Biochemist: The target is a HypC/HybG/HupF family hydrogenase formation chaperone from Planctomycetota: MCLAIPGRVVRWIERESPFCEAEIQFFEVYRKCNMSCVPEAEEGDYVIVHAGVAISKVDTAIAEQLLIEISSSDVWDELHGSEA

The starting binder is an antibody Fv: VH: DVQLQESGPSLVKPSQTLSLTCSVTGDSVSNFGWSWIRKFPGNRLEYMGYVYFLGIPYYNPSLKSRISITRDTSKNQYYLDLNSVTTEDTATYYCANSNFEYWGQGTLVTVSA VL: DIVLTQSPATLSVTPGNSVSLSCRASQSVDDELHWYQQKSHESPRLLIKYASEKMSGIPSRFSGSGSGTDFTLSINSVETEDFGMYFCQQSDKIPKTFGGGTKLEIK

Modelled complex:
Amino acid sequence: MCLAIPGRVVRWIERESPFCEAEIQFFEVYRKCNMSCVPEAEEGDYVIVHAGVAISKVDTAIAEQLLIEISSSDVWDELHGSEA
Amino acid sequence: DVQLQESGPSLVKPSQTLSLTCSVTGDSVSNFGWSWIRKFPGNRLEYMGYVYFLGIPYYNPSLKSRISITRDTSKNQYYLDLNSVTTEDTATYYCANSNFEYWGQGTLVTVSA
Amino acid sequence: DIVLTQSPATLSVTPGNSVSLSCRASQSVDDELHWYQQKSHESPRLLIKYASEKMSGIPSRFSGSGSGTDFTLSINSVETEDFGMYFCQQSDKIPKTFGGGTKLEIK
């Protein structure tokens, strides 16, 4: 089951519609994600990503708290493939 | 720009702990993630792990019982400790940022009796 | 772990000629395949990320292509400074893994 997780916008690849895309960092992993739902996001902002799509911005303090919680949970194990 | 430099001993005896330091300039170790990679004789590269913001680590499962990656934000450094080394741990050790865009120069560590 | 198989292991070329280096993944890594150059006594240098995105400052003679399991690094009109080791690396599956490298040497 894919869970929505916060990621940090590292750089924009394409800001022009309809190919809106940015490189997003999830811990040590980087993924290219669709940004059409968050065209206002800037590099350094946090976004919630689900299924390769950034669906909303999230406040930095909230995102960091979520990442701390994830790092101590079963979701961390799923992200890093350490589940049995 | 960002610069990384490895330091530590070049020779370690079997069963001891290999300890290395990476000094970072041009960015803070509090930001993003910082990695260790090693290159064995014969040009095989292995990703060892990283430390992320707030000191959250991840370790390659192949090493997870022996490896520790930590940081010291006041010195802007992060560290590798590899326990119980054998001659198979002889390699050039690199520090790098988490997307491997910036690398240190590498330091050769030989494990020999 | 994802195994990346690079071929050939050694490629001898006369400067001015063009070459292609192959990297094949044991399972799909989508476009999460990156290329590095490493010259003697230097650290790896990132050339191309995401299969085809050339890094700033990399000469136009370098290009990358492929997706899924088969990837190619192309060097048009090889220059003497291009000789050295070339590695591919995947970041789609954890842990990140590297290919065994291709040595590009003068013929």

Where does it sit?

Structural biologist: Across strands bearing R11, E23 and Y30 to K32, a loop with F27 and E28, and a helical stretch from E64 to H80. Antibody residues carry HC or LC, for heavy or light chain, and are numbered sequentially along each; unlabelled residues are the target's. All structures and all verdicts on binding are computed, not measured.

Biochemist: What does the swap LC E32Q do?

Structural biologist: The glutamate, in CDR-L1, forms a salt bridge with R31. The mutant ranks higher and becomes the working design. Glutamine still lies against R31 and hydrogen-bonds to it, so a neutral polar partner apparently suffices, though the contacts don't explain the gain.

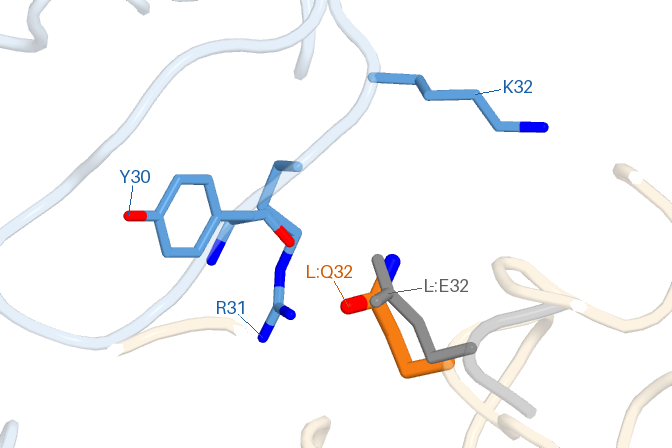
LC E32Q near Y30, R31 and K32, with the old side chain gray, the new orange and target residues blue. In every panel, a dashed line is a polar contact in that particular model; only those that persist from model to model count as bonds in the text.

Biochemist: And LC Q32F, replacing that hydrogen bond partner of R31?

Structural biologist: Computed binding drops sharply, and no reliable pose emerges. A bulky ring unable to make that bond probably suits this polar spot poorly. Glutamine stays.

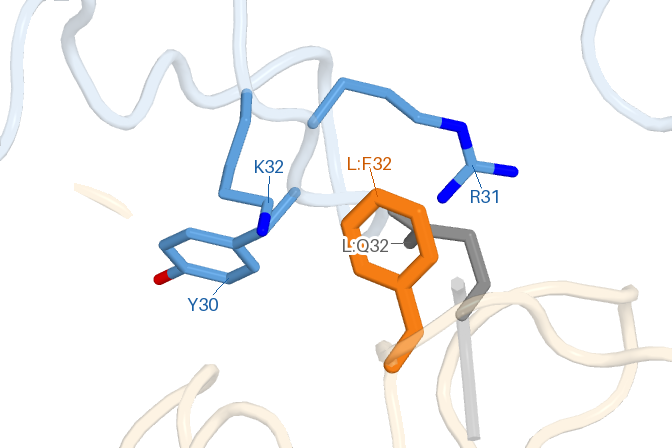
LC Q32F beside Y30, R31 and K32.

Biochemist: HC F32 rests against R8 and Q25. What about HC F32S?

Structural biologist: The ranking holds steady, and the swap is not kept. Serine only grazes R8, while the HC N31 backbone gains a hydrogen bond to it. The ring seems dispensable.

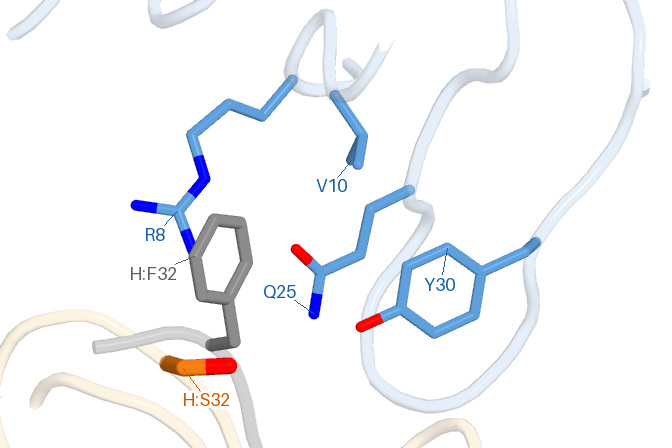
HC F32S with R8, V10, Q25 and Y30.

Biochemist: LC K96Q changes a lysine that lies along E28 and hydrogen-bonds to its backbone.

Structural biologist: The predicted effect is neutral, so lysine remains. Glutamine hardly reaches E28, but HC F32, HC Y52 and HC L54 gain packing, which may compensate.

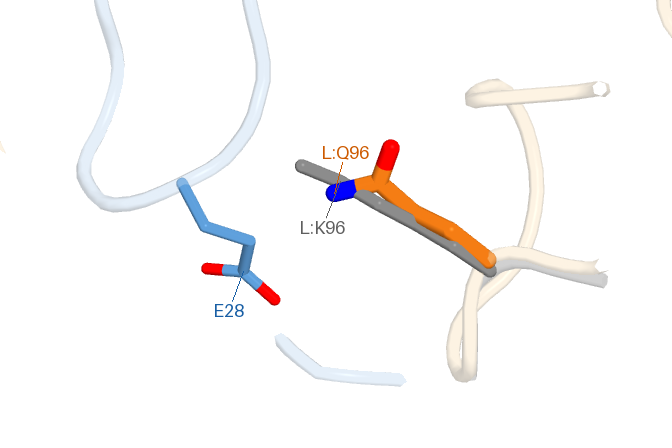
LC K96Q next to E28.

Biochemist: What about HC I56V, in CDR-H2, where isoleucine touches S71 and W76?

Structural biologist: Computed binding is essentially unchanged. Valine reaches the same residues, so the extra carbon seems to add little. The working design stands.

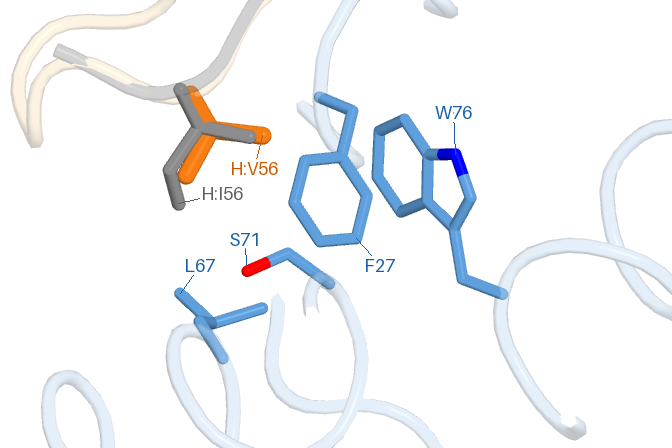
HC I56V among F27, L67, S71 and W76.

Biochemist: And HC F53V? That ring leans on E64 and L67.

Structural biologist: It ranks about level and is not adopted. Valine merely brushes Y46 and L67, while HC Y47 and HC Y50 gain contacts on the F27–E28 loop, perhaps offsetting the loss.

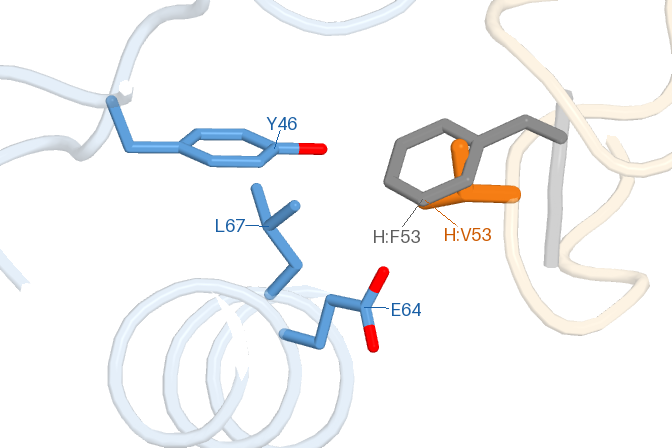
HC F53V near Y46, E64 and L67.

Biochemist: How do HC Y50N, LC K49H and LC I94T fare together?

Structural biologist: HC Y50 sits against E28, LC K49 pairs with E23 near the like-charged R11, and LC I94 touches E28, V29 and H80. The mutant ranks lower and is dropped, with no dependable pose. Lost packing or the lost salt bridge could be responsible; no single swap can be blamed.

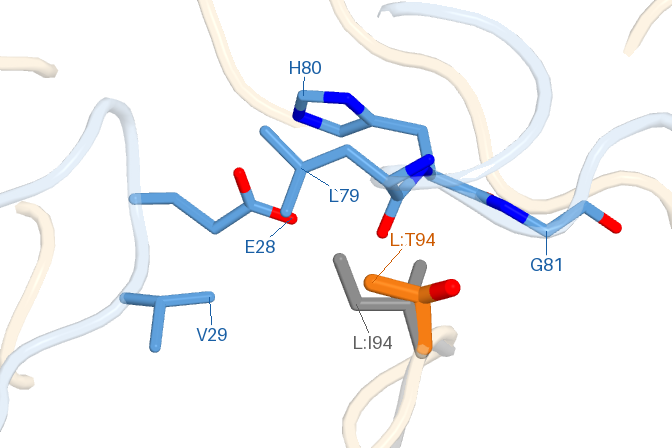
LC I94T, laid onto the earlier design's pose, with E28, V29, L79, H80 and G81.

Biochemist: LC Y50 hydrogen-bonds to E23 and lies against it and K32. What follows from LC Y50E?

Structural biologist: The predicted effect is strongly negative, and the pose becomes uncertain. Glutamate probably sacrifices the ring's packing while putting a negative charge beside E23. Tyrosine is retained.

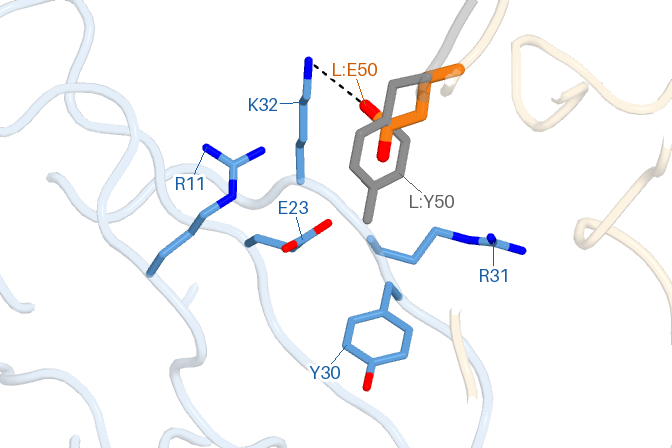
LC Y50E with R11, E23, Y30, R31 and K32.

Biochemist: Take HC Y50S, HC Y58S and HC S98K together.

Structural biologist: HC Y50 contacts E28, HC Y58 touches W76 and H80, and HC S98 hydrogen-bonds to Y30. The modelled interface deteriorates, so none is kept. HC S50 has no stable contact, HC S58 hydrogen-bonds to E28, and HC K98 lies against V10 and Y30. The salt bridge from LC K49 to E23 also disappears. Removing both rings may cost too much packing, but the effects can't be separated.

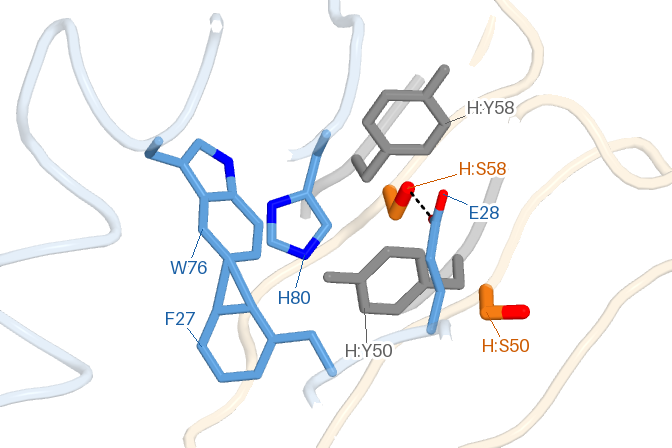
HC Y58S and HC Y50S near F27, E28, W76 and H80.

Biochemist: What if HC F32K replaces the ring beside R8 and Q25?

Structural biologist: Computed binding barely moves, and phenylalanine stays. Lysine finds no lasting partner on the target. As with serine, this suggests the side chain contributes little.

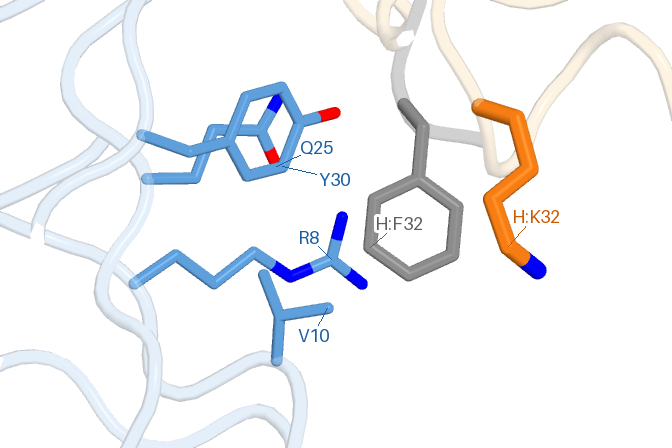
HC F32K with R8, V10, Q25 and Y30.

Biochemist: And HC Y50R alone, where tyrosine rests on E28?

Structural biologist: It ranks far lower and is discarded, with no trustworthy pose. Although arginine could in principle pair with E28, the position seems to need a ring's shape more than a complementary charge.

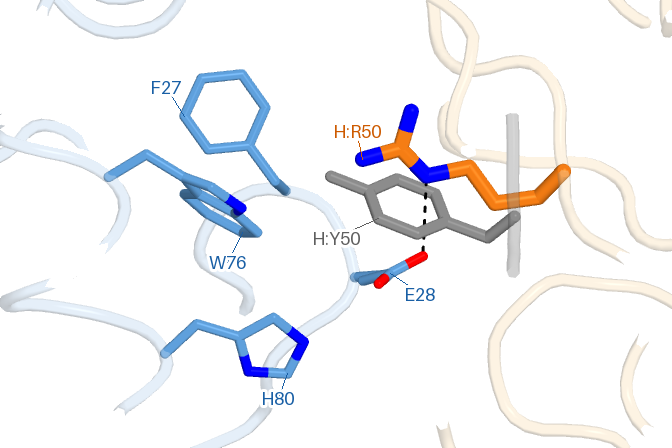
HC Y50R among F27, E28, W76 and H80.

Biochemist: LC S91, in CDR-L3, only skims V29 and R31. What does LC S91D do?

Structural biologist: Computed binding goes up, making this the working design. Aspartate only skims V29, Y30 and R31, while LC Q32 moves its hydrogen bond from R31 to the Y30 backbone. That shift, or an acid near the positive R31, might help, but the direct contacts explain little.

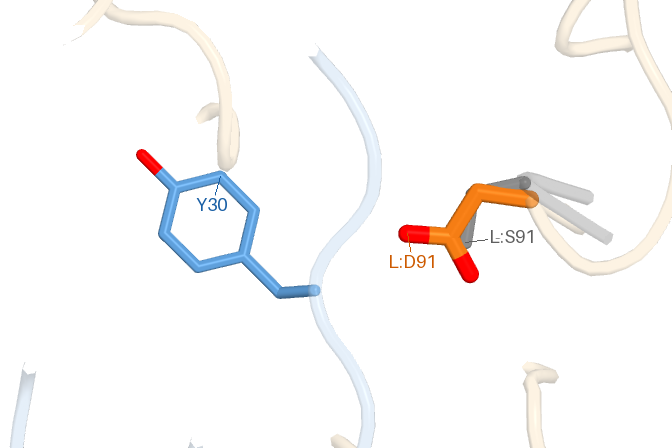
LC S91D beside Y30.

Biochemist: What about combining HC Y50F, HC I56F and LC E53D?

Structural biologist: HC Y50 now hydrogen-bonds to E28 as well as touching it, HC I56 meets S71 and W76, and LC E53 pairs with R11. The modelled interface improves, and all are carried forward. HC F50 packs against F27 and E28, HC F56 against F27 and S71. LC D53 forms a salt bridge with K32, which LC D31 relinquishes. Aromatic packing around F27 is a plausible reason, though no swap is isolated.

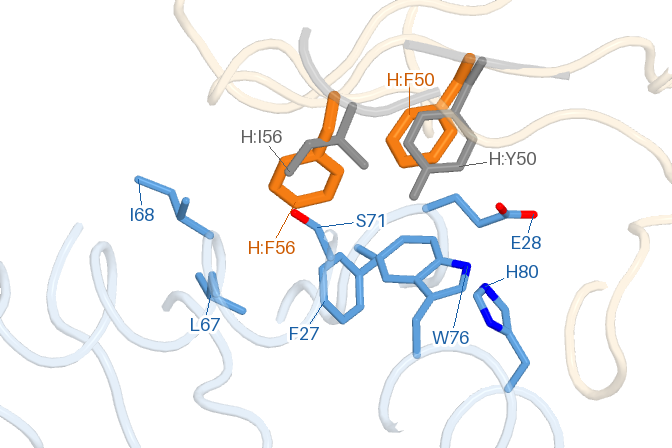
HC I56F and HC Y50F with F27, E28, L67, I68, S71, W76 and H80.

Biochemist: And HC Y58K, where tyrosine touches E28 and W76?

Structural biologist: The predicted effect is positive, and lysine joins the working design. It keeps the W76 contact, presumably through its long carbon chain. Its charge may suit the nearby E28 and D77, but no salt bridge appears.

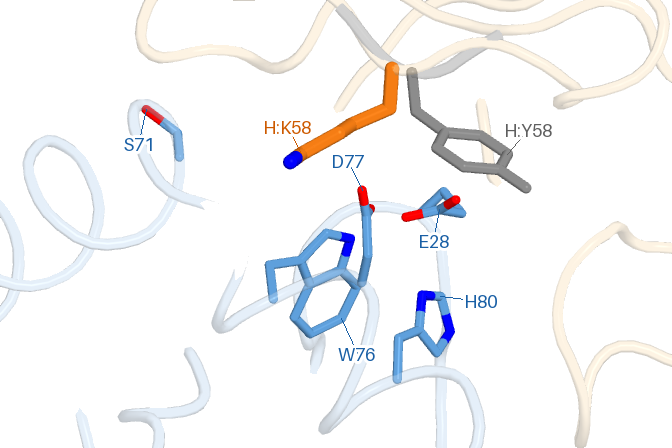
HC Y58K near E28, S71, W76, D77 and H80.

Biochemist: How does a mutant with HC Y52V, HC F56L and LC D31N compare?

Structural biologist: HC Y52 rests on F27, HC F56 on F27, I68 and S71, and LC D31 scarcely meets K32. It ranks lower and is set aside. HC V52 just brushes Q25, HC L56 keeps only I68 and S71, and LC N31 stays marginal. Both heavy-chain positions lose F27, the likeliest cause, though the swaps come together.

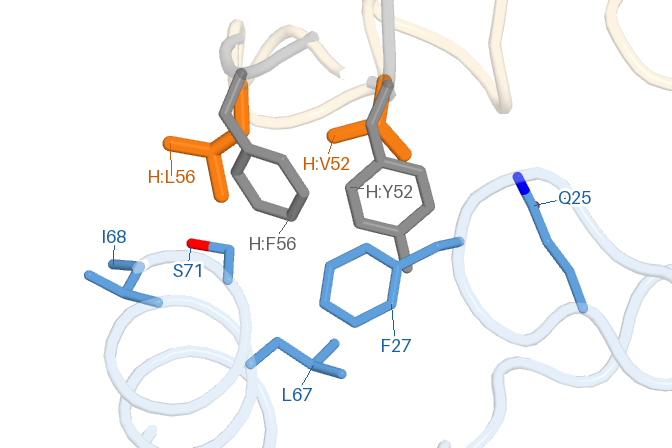
HC F56L and HC Y52V with Q25, F27, L67, I68 and S71.

Biochemist: Which design comes out best overall?

Structural biologist: The one carrying LC E32Q, LC E53D, LC S91D, HC Y50F, HC I56F and HC Y58K. It ranks far higher than the start, with a confidently predicted interface: VH: DVQLQESGPSLVKPSQTLSLTCSVTGDSVSNFGWSWIRKFPGNRLEYMGFVYFLGFPKYNPSLKSRISITRDTSKNQYYLDLNSVTTEDTATYYCANSNFEYWGQGTLVTVSA VL: DIVLTQSPATLSVTPGNSVSLSCRASQSVDDQLHWYQQKSHESPRLLIKYASDKMSGIPSRFSGSGSGTDFTLSINSVETEDFGMYFCQQDDKIPKTFGGGTKLEIK

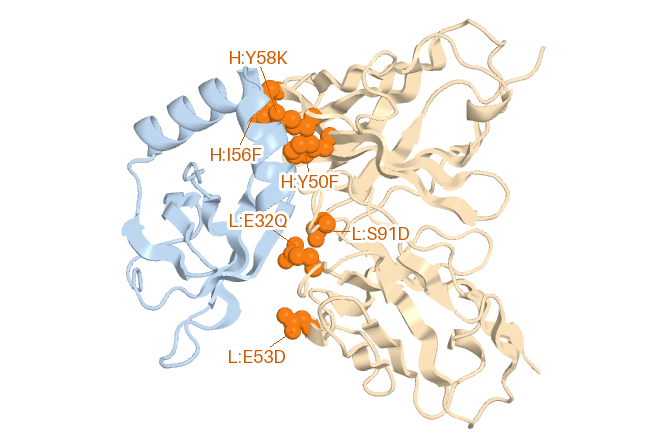
The whole final complex, with the target pale blue, the binder pale orange and side chains that differ from the start as orange spheres.

Biochemist: So what does this target want from a binder?

Structural biologist: The predictions favor aromatic rings around F27, at HC 50, HC 52 and HC 56, although the support for the latter two comes from combined swaps. Nearby, they favor lysine at HC 58 against W76, and HC L54 packs on the helix at E64 and L67.

Along the strands, they favor tyrosine at LC 50, hydrogen-bonding to E23 and the Y30 backbone, glutamine at LC 32, and aspartate at LC 91. The best model also has salt bridges from LC K49 to E23, LC D53 to K32 and LC D92 to R31, with HC S98 and HC N99 against Y30. HC 32, HC 53 and LC 96 tolerate the swaps tried.

The predictions argue against phenylalanine at LC 32, glutamate at LC 50, arginine at HC 50, and combinations that strip rings from around F27 and E28.